A site that mixes nonpolar side chains, backbone amides and acidic groups poses a chemical problem: a binder must cover the greasy surface while giving partners to the polar groups it takes away from water. The CRISPR-associated protein Csb2 of Nitrospirillum amazonense presents such a site, built from strands and loops.

Target sequence: MDGSASVMQPEVAPRPAGDALVFGIMAASRPLSRDRLTVLRAVRAALMSLARTADGGVLPLFSGHGEGPGPARPGDHRHVYIAALDDDGDGRLDQILVMAPWRVDRGVAPTDDNRADFARVTGRLALVRAGAAGVLTLAPPLPLPGERGRVWLSRTPYRPTRHPAKGADAATFVVEDVRRECARRGLPAPSGAQPLMIRPGPRGGLSARLCLSFTEPVAGPLLLGRDAHRGGGLFSASVPLD

Starting minibinder, 66 residues: MKTFTEEELEVVLAEAQSLHPEIDFDLVNVPRGGGLYTVPALTFKGEVPKESIERVKETVKRLLAR

Predicted structure:
Amino acid sequence: MDGSASVMQPEVAPRPAGDALVFGIMAASRPLSRDRLTVLRAVRAALMSLARTADGGVLPLFSGHGEGPGPARPGDHRHVYIAALDDDGDGRLDQILVMAPWRVDRGVAPTDDNRADFARVTGRLALVRAGAAGVLTLAPPLPLPGERGRVWLSRTPYRPTRHPAKGADAATFVVEDVRRECARRGLPAPSGAQPLMIRPGPRGGLSARLCLSFTEPVAGPLLLGRDAHRGGGLFSASVPLD
Amino acid sequence: MKTFTEEELEVVLAEAQSLHPEIDFDLVNVPRGGGLYTVPALTFKGEVPKESIERVKETVKRLLAR
């Protein structure tokens, strides 16, 4: 193994720890929350640019294209998850989350190469040109704080992975869909799934905020549903006071 | 087991936040018993030491018990 000494020095301090990372957006460059989708596209493009291989391709870990001889399977969760959050509530995005697939999907196991690729690419993410949303300057990444709990609340809205049958009850459909999604992710079956709010989605379908309960504590991050790779369906652990 | 309105939780939250200004948290109702009732629950933002979580829990439980 021969890594260039000059290549390694800029990424050593502050070395990203682990496989779920938070990048603070420097205050002078924080985009408006309404530009979230534009920002997410730009972050994905920046990661893909950093993930280019010598042969002109892009590492599947960041592109989402399947590996091996067959076509990529629908619902393949073998690529990174990205979220853009207004965590301090001021109407501007202040954090970018980048999470390895094996940290979000229990059915995905990392390889040594995947871990090295994740660390190398995310360690170089510092500046993101997001068009009309501006140029984002990112702080060095920190580990995503650990969450563990039995009760989880939607932090971003959940989008079902399927479309309801005509005439289906929305609450029943969303509960069934999120239970199926938990199973696909290798999570325990929820002991409860309670819709807190259900609304029509932007182009049809449903958008929901949920409370999920588990018999035993589950380790986060929990990121479920159709928009999970773009930070939809993110949940926060709660500490019940009973 | 007492249930609390959203308005009661907002008052308790404001008081608890004034006592712990360095900790970022929220106080909400979560369903119990398959949705038949609710209990108060805390959510925390950022990295919060376990000791700080326990201090906030103690404060909020005390305020709710009044």

All structures and binding outcomes here come from computation, and none from experiment. The binder's second strand pairs with the backbone of target Val239 and Leu241, its first strand covers target Val151, Leu153, Gln194 and Cys211, and its second helix lies against target Val239 and Leu241. Each variant is compared with the parent sequence, the best design up to that point. Changes are always in the binder, and residues numbered above 66 always belong to the target.

## Variant 1: positions 36 and 43

With p.Leu36Lys and p.Thr43Ile, predicted binding is stronger. Position 36 makes no lasting target contact with either side chain. Ile43, in the second strand, rests on target Ser238 as threonine does, but replaces a hydroxyl with hydrocarbon that may be easier to bury. Binder Pro31 also reaches Leu196, while Lys45 loses its side-on contact with Asp87. Neither change is tested alone, and both enter the parent sequence.

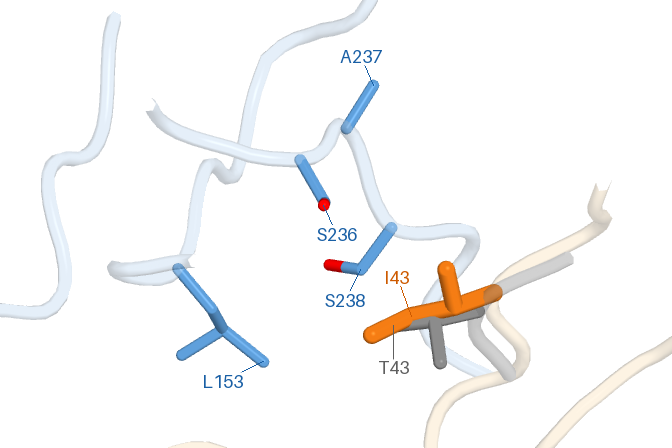
The p.Thr43Ile change near Leu153, Ser236, Ala237 and Ser238, with the old side chain gray, the new one orange and target residues blue. These views use one predicted model apiece and draw its polar contacts as dashes; the text counts only contacts that most of the models share.

## Variant 2: positions 30 and 31

The pair p.Val30Phe and p.Pro31Tyr makes predicted binding far weaker. In the parent's first strand, Val30 covers target Val151 and Leu153, and Pro31 sits against Gln194, Leu196 and Cys211. The variant has no reliable placement on the target, perhaps because these snug positions cannot hold two aromatic rings.

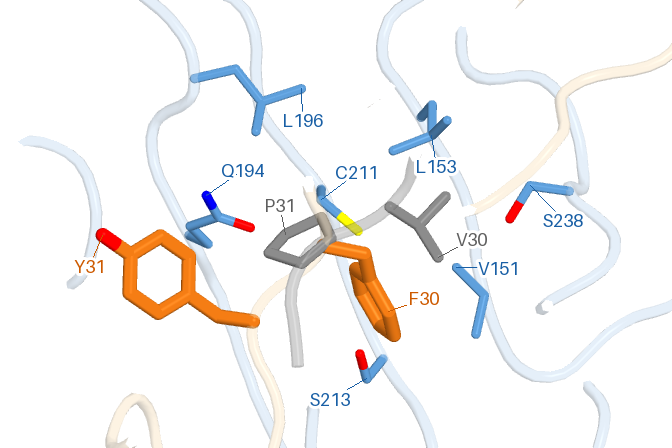
The p.Val30Phe and p.Pro31Tyr changes beside target Val151, Leu153, Gln194, Leu196 and Cys211.

## Variant 3: position 29

On its own, p.Asn29Gln strengthens predicted binding. Asn29 has no persistent target contact, and the longer glutamine only grazes Leu153. However, binder Val28 now meets Leu153 and Val30 meets Pro240, suggesting that the first strand settles more closely onto the nonpolar surface. The change is kept.

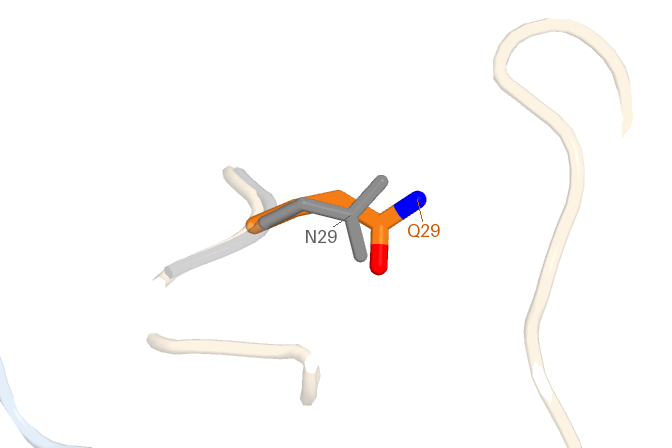
The p.Asn29Gln change, with no target residue near enough to be drawn.

## Variant 4: positions 24 and 38

Predicted binding is stronger with p.Asp24Ser and p.Thr38Met. Asp24, in the first strand, lies near target Asp87, so neutral serine plausibly relieves charge repulsion. Neither Ser24 nor either residue at 38 holds a target contact. Binder Glu47 gains a hydrogen bond to the Gly146 backbone, and Ala41 leaves Pro240. Both changes carry forward, with their separate contributions unknown.

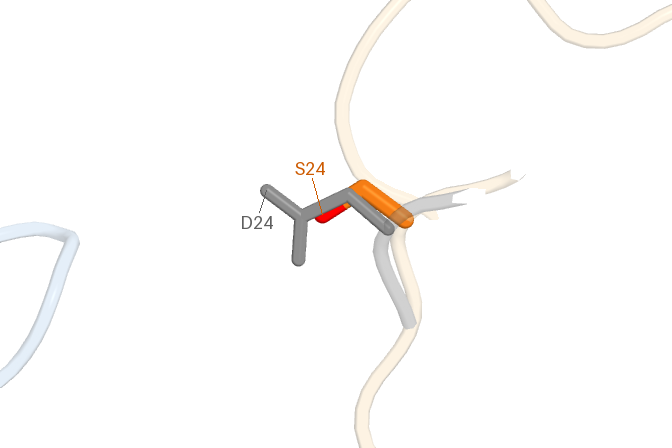
The p.Asp24Ser change, with no target residue within drawing range.

## Variant 5: positions 39 and 40

Combining p.Val39Ala with p.Pro40Ser leaves predicted binding much weaker. Alanine loses valine's contact with target Asp242. Ser40 touches Leu241 but lacks the backbone hydrogen bond that proline makes to it, and binder Val30 and Arg32 both leave Pro240. A smaller side chain and a more flexible backbone may together loosen this end of the second strand.

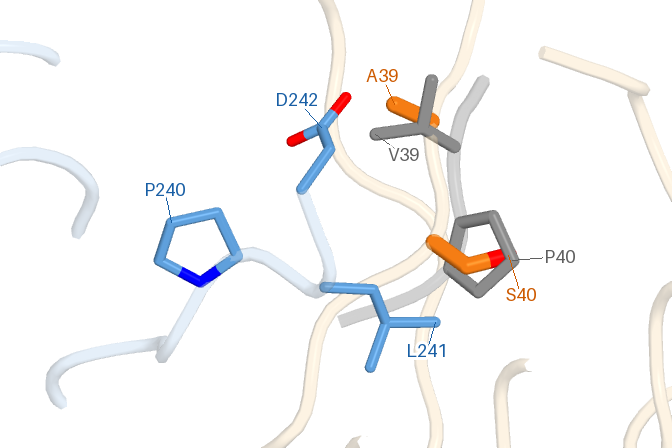
The p.Pro40Ser and p.Val39Ala changes beside target Pro240, Leu241 and Asp242.

## Variant 6: positions 40 and 47

Predicted binding weakens under p.Pro40Phe and p.Glu47Val. Phe40 keeps the backbone bond to target Leu241 and adds packing there, and binder Lys61 also bonds to that backbone. In the loop, Val47 exchanges the Gly146 hydrogen bond for contact with Pro145. Binder Val30 again leaves Pro240, hinting that proline at 40 helps position the neighbouring strand.

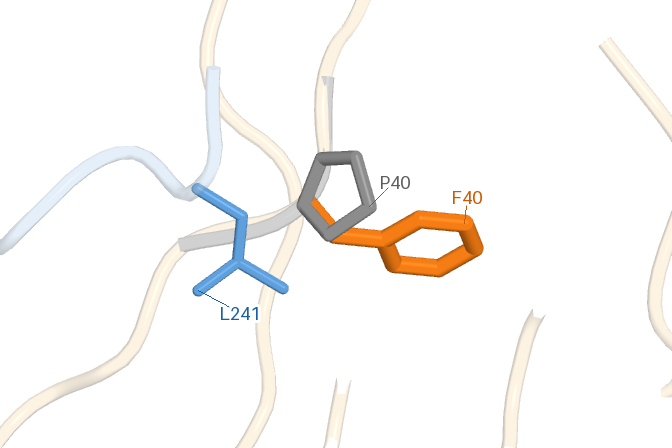
The p.Pro40Phe change next to target Leu241.

## Variant 7: positions 57 and 60

The changes p.Lys57Glu and p.Val60Tyr give far weaker predicted binding. In the second helix, Lys57 lies across target Val239 and Leu241, whereas the shorter glutamate reaches only Val239 and brings negative charge toward an acidic chain end. Tyr60 still touches Leu241, but its bulk may displace the helix. Binder Glu47 also loses its bond to Gly146.

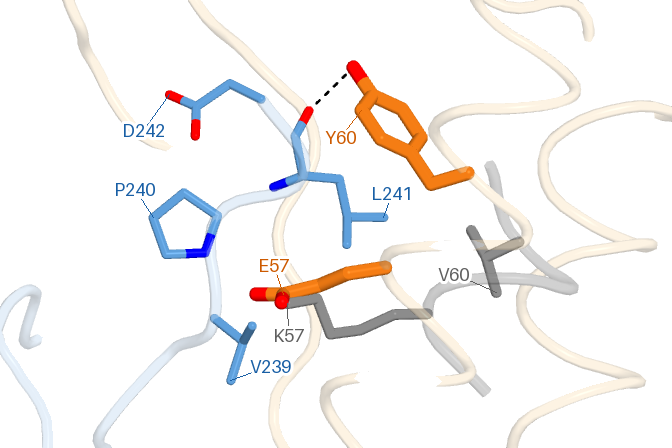
The p.Lys57Glu and p.Val60Tyr changes against target Val239 to Asp242.

## Variant 8: position 45

The single change p.Lys45Asn weakens predicted binding. Lysine reaches from the second strand to hydrogen-bond with the target Asp87 backbone, while asparagine rests on Pro145 instead. Binder Val56 gains Leu241, but Glu47 loses Gly146, Lys57 loses Val239 and Lys61 loses Leu241. The long, positive side chain seems to help hold the wider interface in place.

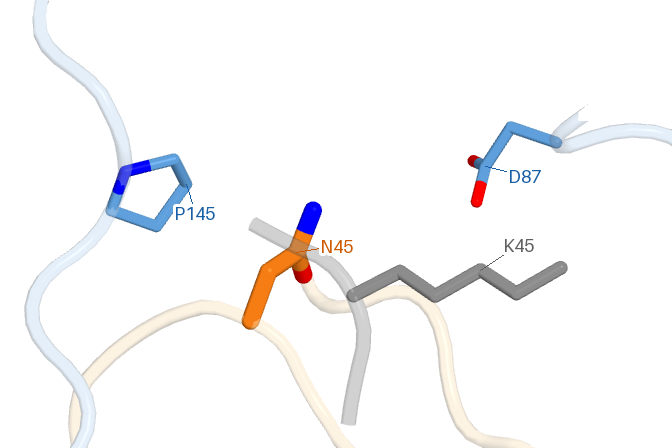
The p.Lys45Asn change with target Asp87 and Pro145.

## Variant 9: positions 32 and 33

With p.Arg32Met and p.Gly33Asp, predicted binding is essentially unchanged. Methionine gives up arginine's packing on target Pro240 and its salt bridge to Asp242, and loop position 33 stays out of contact. The bridge may be worth little, as is common where water competes for both charges. The parent sequence stands.

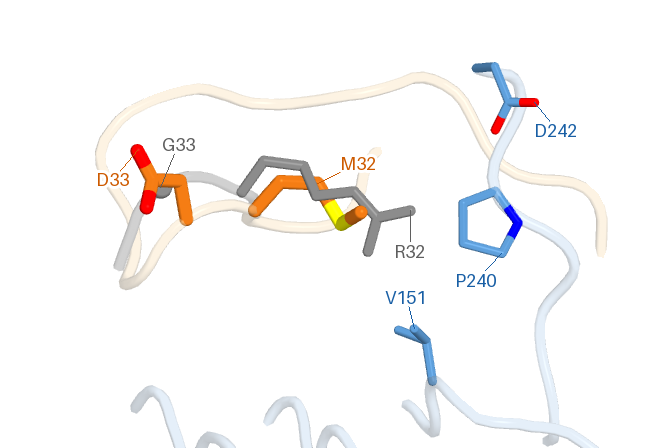
The p.Arg32Met and p.Gly33Asp changes near target Val151, Pro240 and Asp242.

## Variant 10: position 39

Predicted binding is weaker for p.Val39Tyr. Tyrosine keeps valine's contact with target Asp242, bonds to its backbone and reaches Leu241, which binder Pro40 now also packs against. Yet Val30 and Arg32 leave Pro240, as they do in variant 5. Valine may be the size that lets both strands sit well.

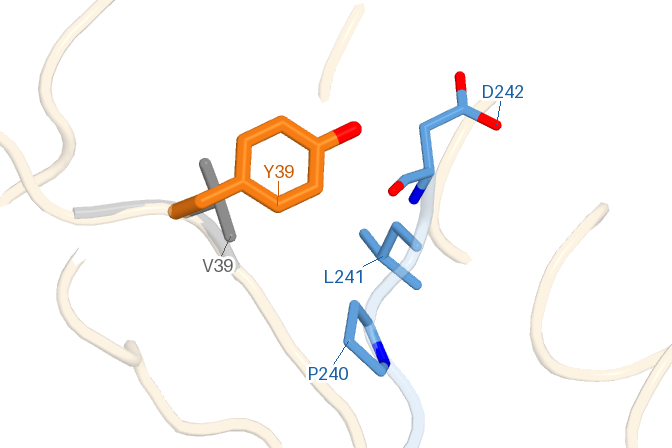
The p.Val39Tyr change beside target Pro240, Leu241 and Asp242.

## Variant 11: positions 39 and 42

Together, p.Val39Asn and p.Leu42Trp weaken predicted binding greatly. The parent's Leu42 pairs with the target Val239 backbone and packs against Leu241, while Val39 touches Asp242. No dependable complex emerges for the variant. Tryptophan may crowd the paired strands, and asparagine favors strand geometry less than valine does.

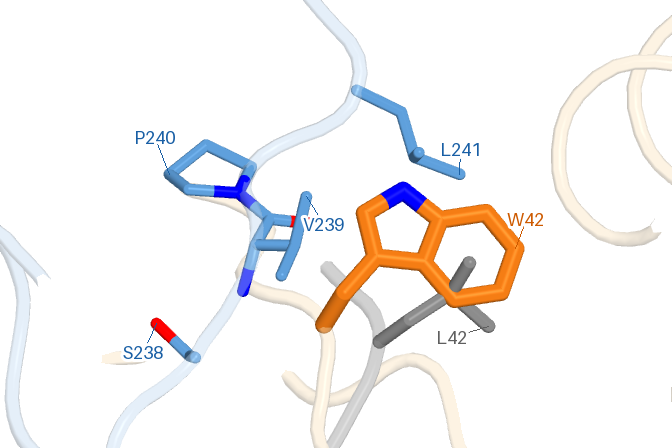
The p.Leu42Trp change, overlaid on the earlier design's pose, with target Ser238 to Leu241.

## Variant 12: positions 10 and 49

The changes p.Glu10Asp and p.Pro49Ser leave predicted binding about level. These positions, in the first helix and a loop, make no sustained target contact before or after, which probably explains the tolerance. Neither change is retained.

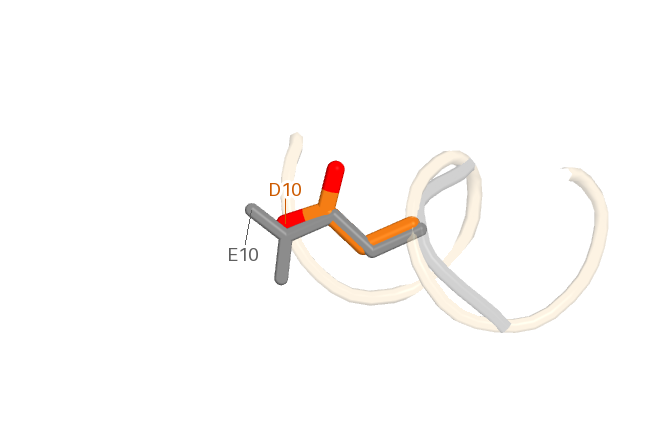
The p.Glu10Asp change, with no target residue close enough to appear.

## Variant 13: positions 29 and 42

Far weaker predicted binding follows p.Gln29Asn and p.Leu42Pro. The variant cannot be placed on the target with confidence. Asn29 undoes variant 3, but earlier designs dock with it, so suspicion falls mainly on Pro42. Proline has no amide hydrogen to offer in pairing with target Val239, and it removes the leucine side chain that covers Leu241.

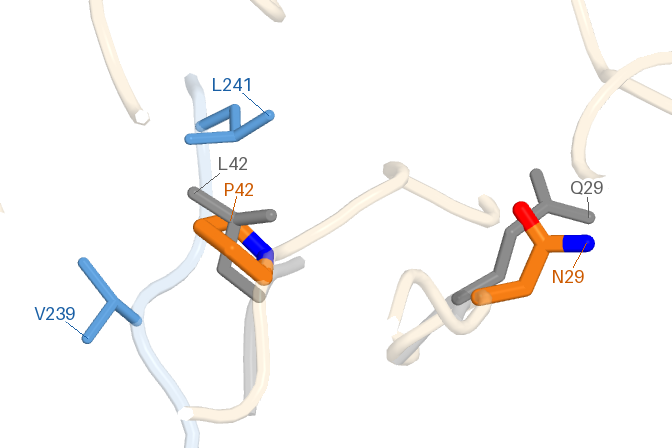
The p.Leu42Pro and p.Gln29Asn changes, superimposed on the earlier design's pose, with target Val239 and Leu241.

## Variant 14: positions 27 and 46

With p.Leu27Phe and p.Gly46Phe, predicted binding drops sharply. Phe27 turns a glancing contact with target Leu241 into packing, and binder Pro40 joins it. Gly46 only brushes Pro145, whereas Phe46 meets Leu85, Leu97, Leu144, Pro145 and Arg155. Meanwhile binder Glu47 loses Gly146 and Lys57 loses Leu241. The added contacts do not explain the result, though replacing glycine may strain the loop.

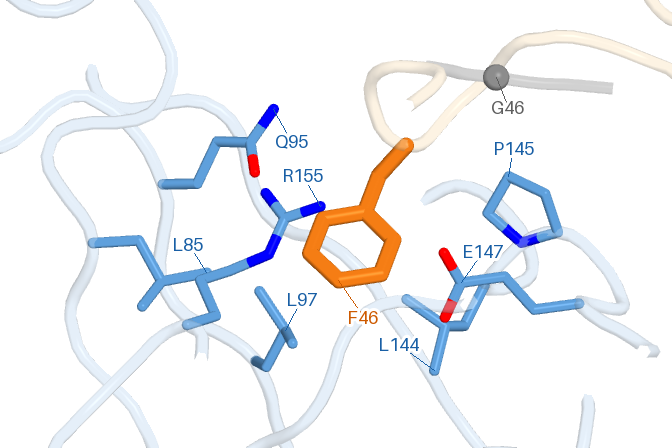
The p.Gly46Phe change among target Leu85, Leu97, Leu144, Pro145 and Arg155.

## Variant 15: position 47

Predicted binding stays much the same with p.Glu47Arg. Arginine trades the hydrogen bond to target Gly146 for packing on Pro145. Neither that bond nor the negative charge appears essential, so loss of the bond is a doubtful explanation for the earlier setbacks. The parent keeps Glu47.

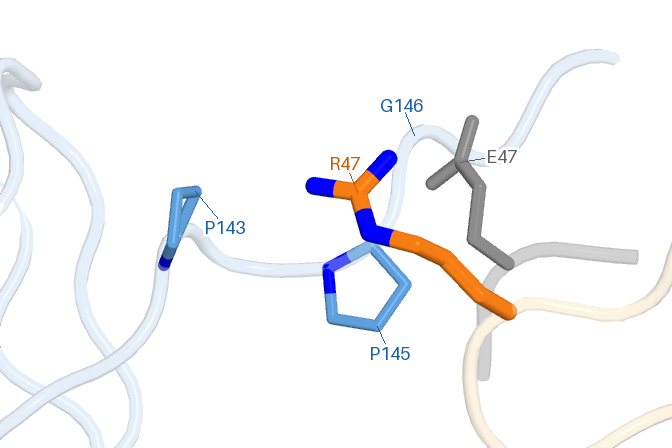
The p.Glu47Arg change near target Pro143, Pro145 and Gly146.

## Variant 16: positions 47 and 60

The pair p.Glu47Thr and p.Val60Arg yields much weaker predicted binding. Thr47 drops the Gly146 bond and only skims target Val22 and Pro145. Arg60 leaves Leu241 to touch Val239 and bond to the backbone of Pro240 and Asp242. Binder Ala41 regains Pro240, but Lys45 loses Asp87, Lys57 loses Val239 and Lys61 loses Leu241. Since position 47 tolerates arginine, the likelier cause is the loss of compact, nonpolar Val60.

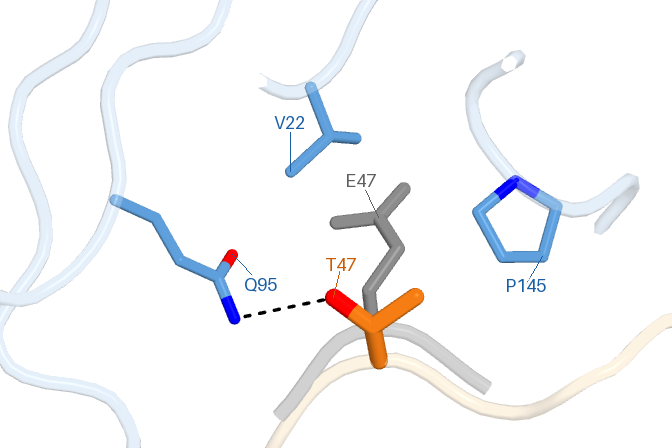
The p.Glu47Thr change, with the old binder laid onto the new pose, near target Val22, Gln95 and Pro145.

## Variant 17: positions 31 and 61

Predicted binding is far weaker with p.Pro31Met and p.Lys61Tyr. In the parent, Pro31 fits against target Gln194, Leu196 and Cys211, and Lys61 lies along Leu241. The variant's position on the target is uncertain. Variant 2 also replaces Pro31 and fares similarly, suggesting that the small, rigid ring matters, although neither variant isolates it.

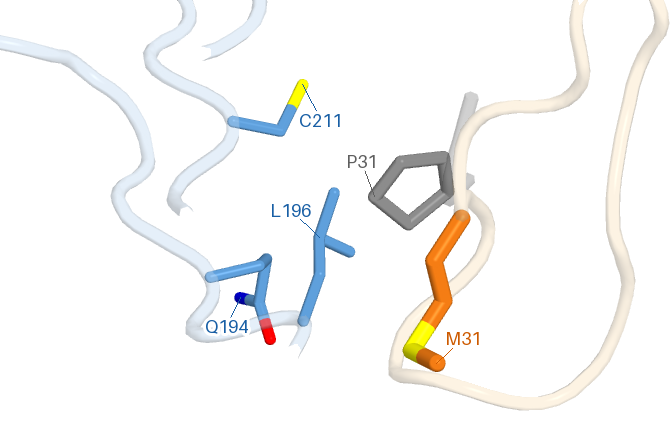
The p.Pro31Met change, set onto the earlier design's pose, with target Gln194, Leu196 and Cys211.

## What the target asks of a binder

The best design is variant 4, which carries p.Asp24Ser, p.Asn29Gln, p.Leu36Lys, p.Thr38Met and p.Thr43Ile. Its interface is modelled with confidence, and its predicted binding is far stronger than that of the starting design.

Final sequence: MKTFTEEELEVVLAEAQSLHPEISFDLVQVPRGGGKYMVPALIFKGEVPKESIERVKETVKRLLAR

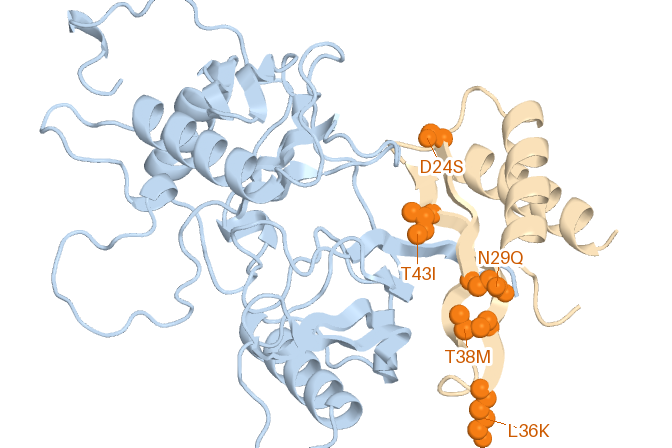
The whole final complex, with the target pale blue, the binder pale orange and side chains that differ from the start shown as orange spheres.

The predictions favor a binder whose second strand pairs with target Leu241 and Val239 through Pro40 and Leu42, flanked by compact Val39 and by Ile43 over Ser236 and Ser238. In the first strand they favor Gln29 and small nonpolar residues at 28, 30 and 31, covering the target surface around Val151, Leu153, Leu196, Cys211 and Pro240. In the helix, Val60 and the hydrocarbon stems of Lys57 and Lys61 enclose target Leu241. Near target Asp87, the preference is for lysine at 45 and, less certainly, a neutral residue at 24.

Binder positions 10, 32, 33, 47 and 49 appear to allow some latitude. The predictions argue against proline at 42, against bulky replacements at closely fitted positions, and against new local contacts that come at the cost of packing on target Pro240 and Leu241.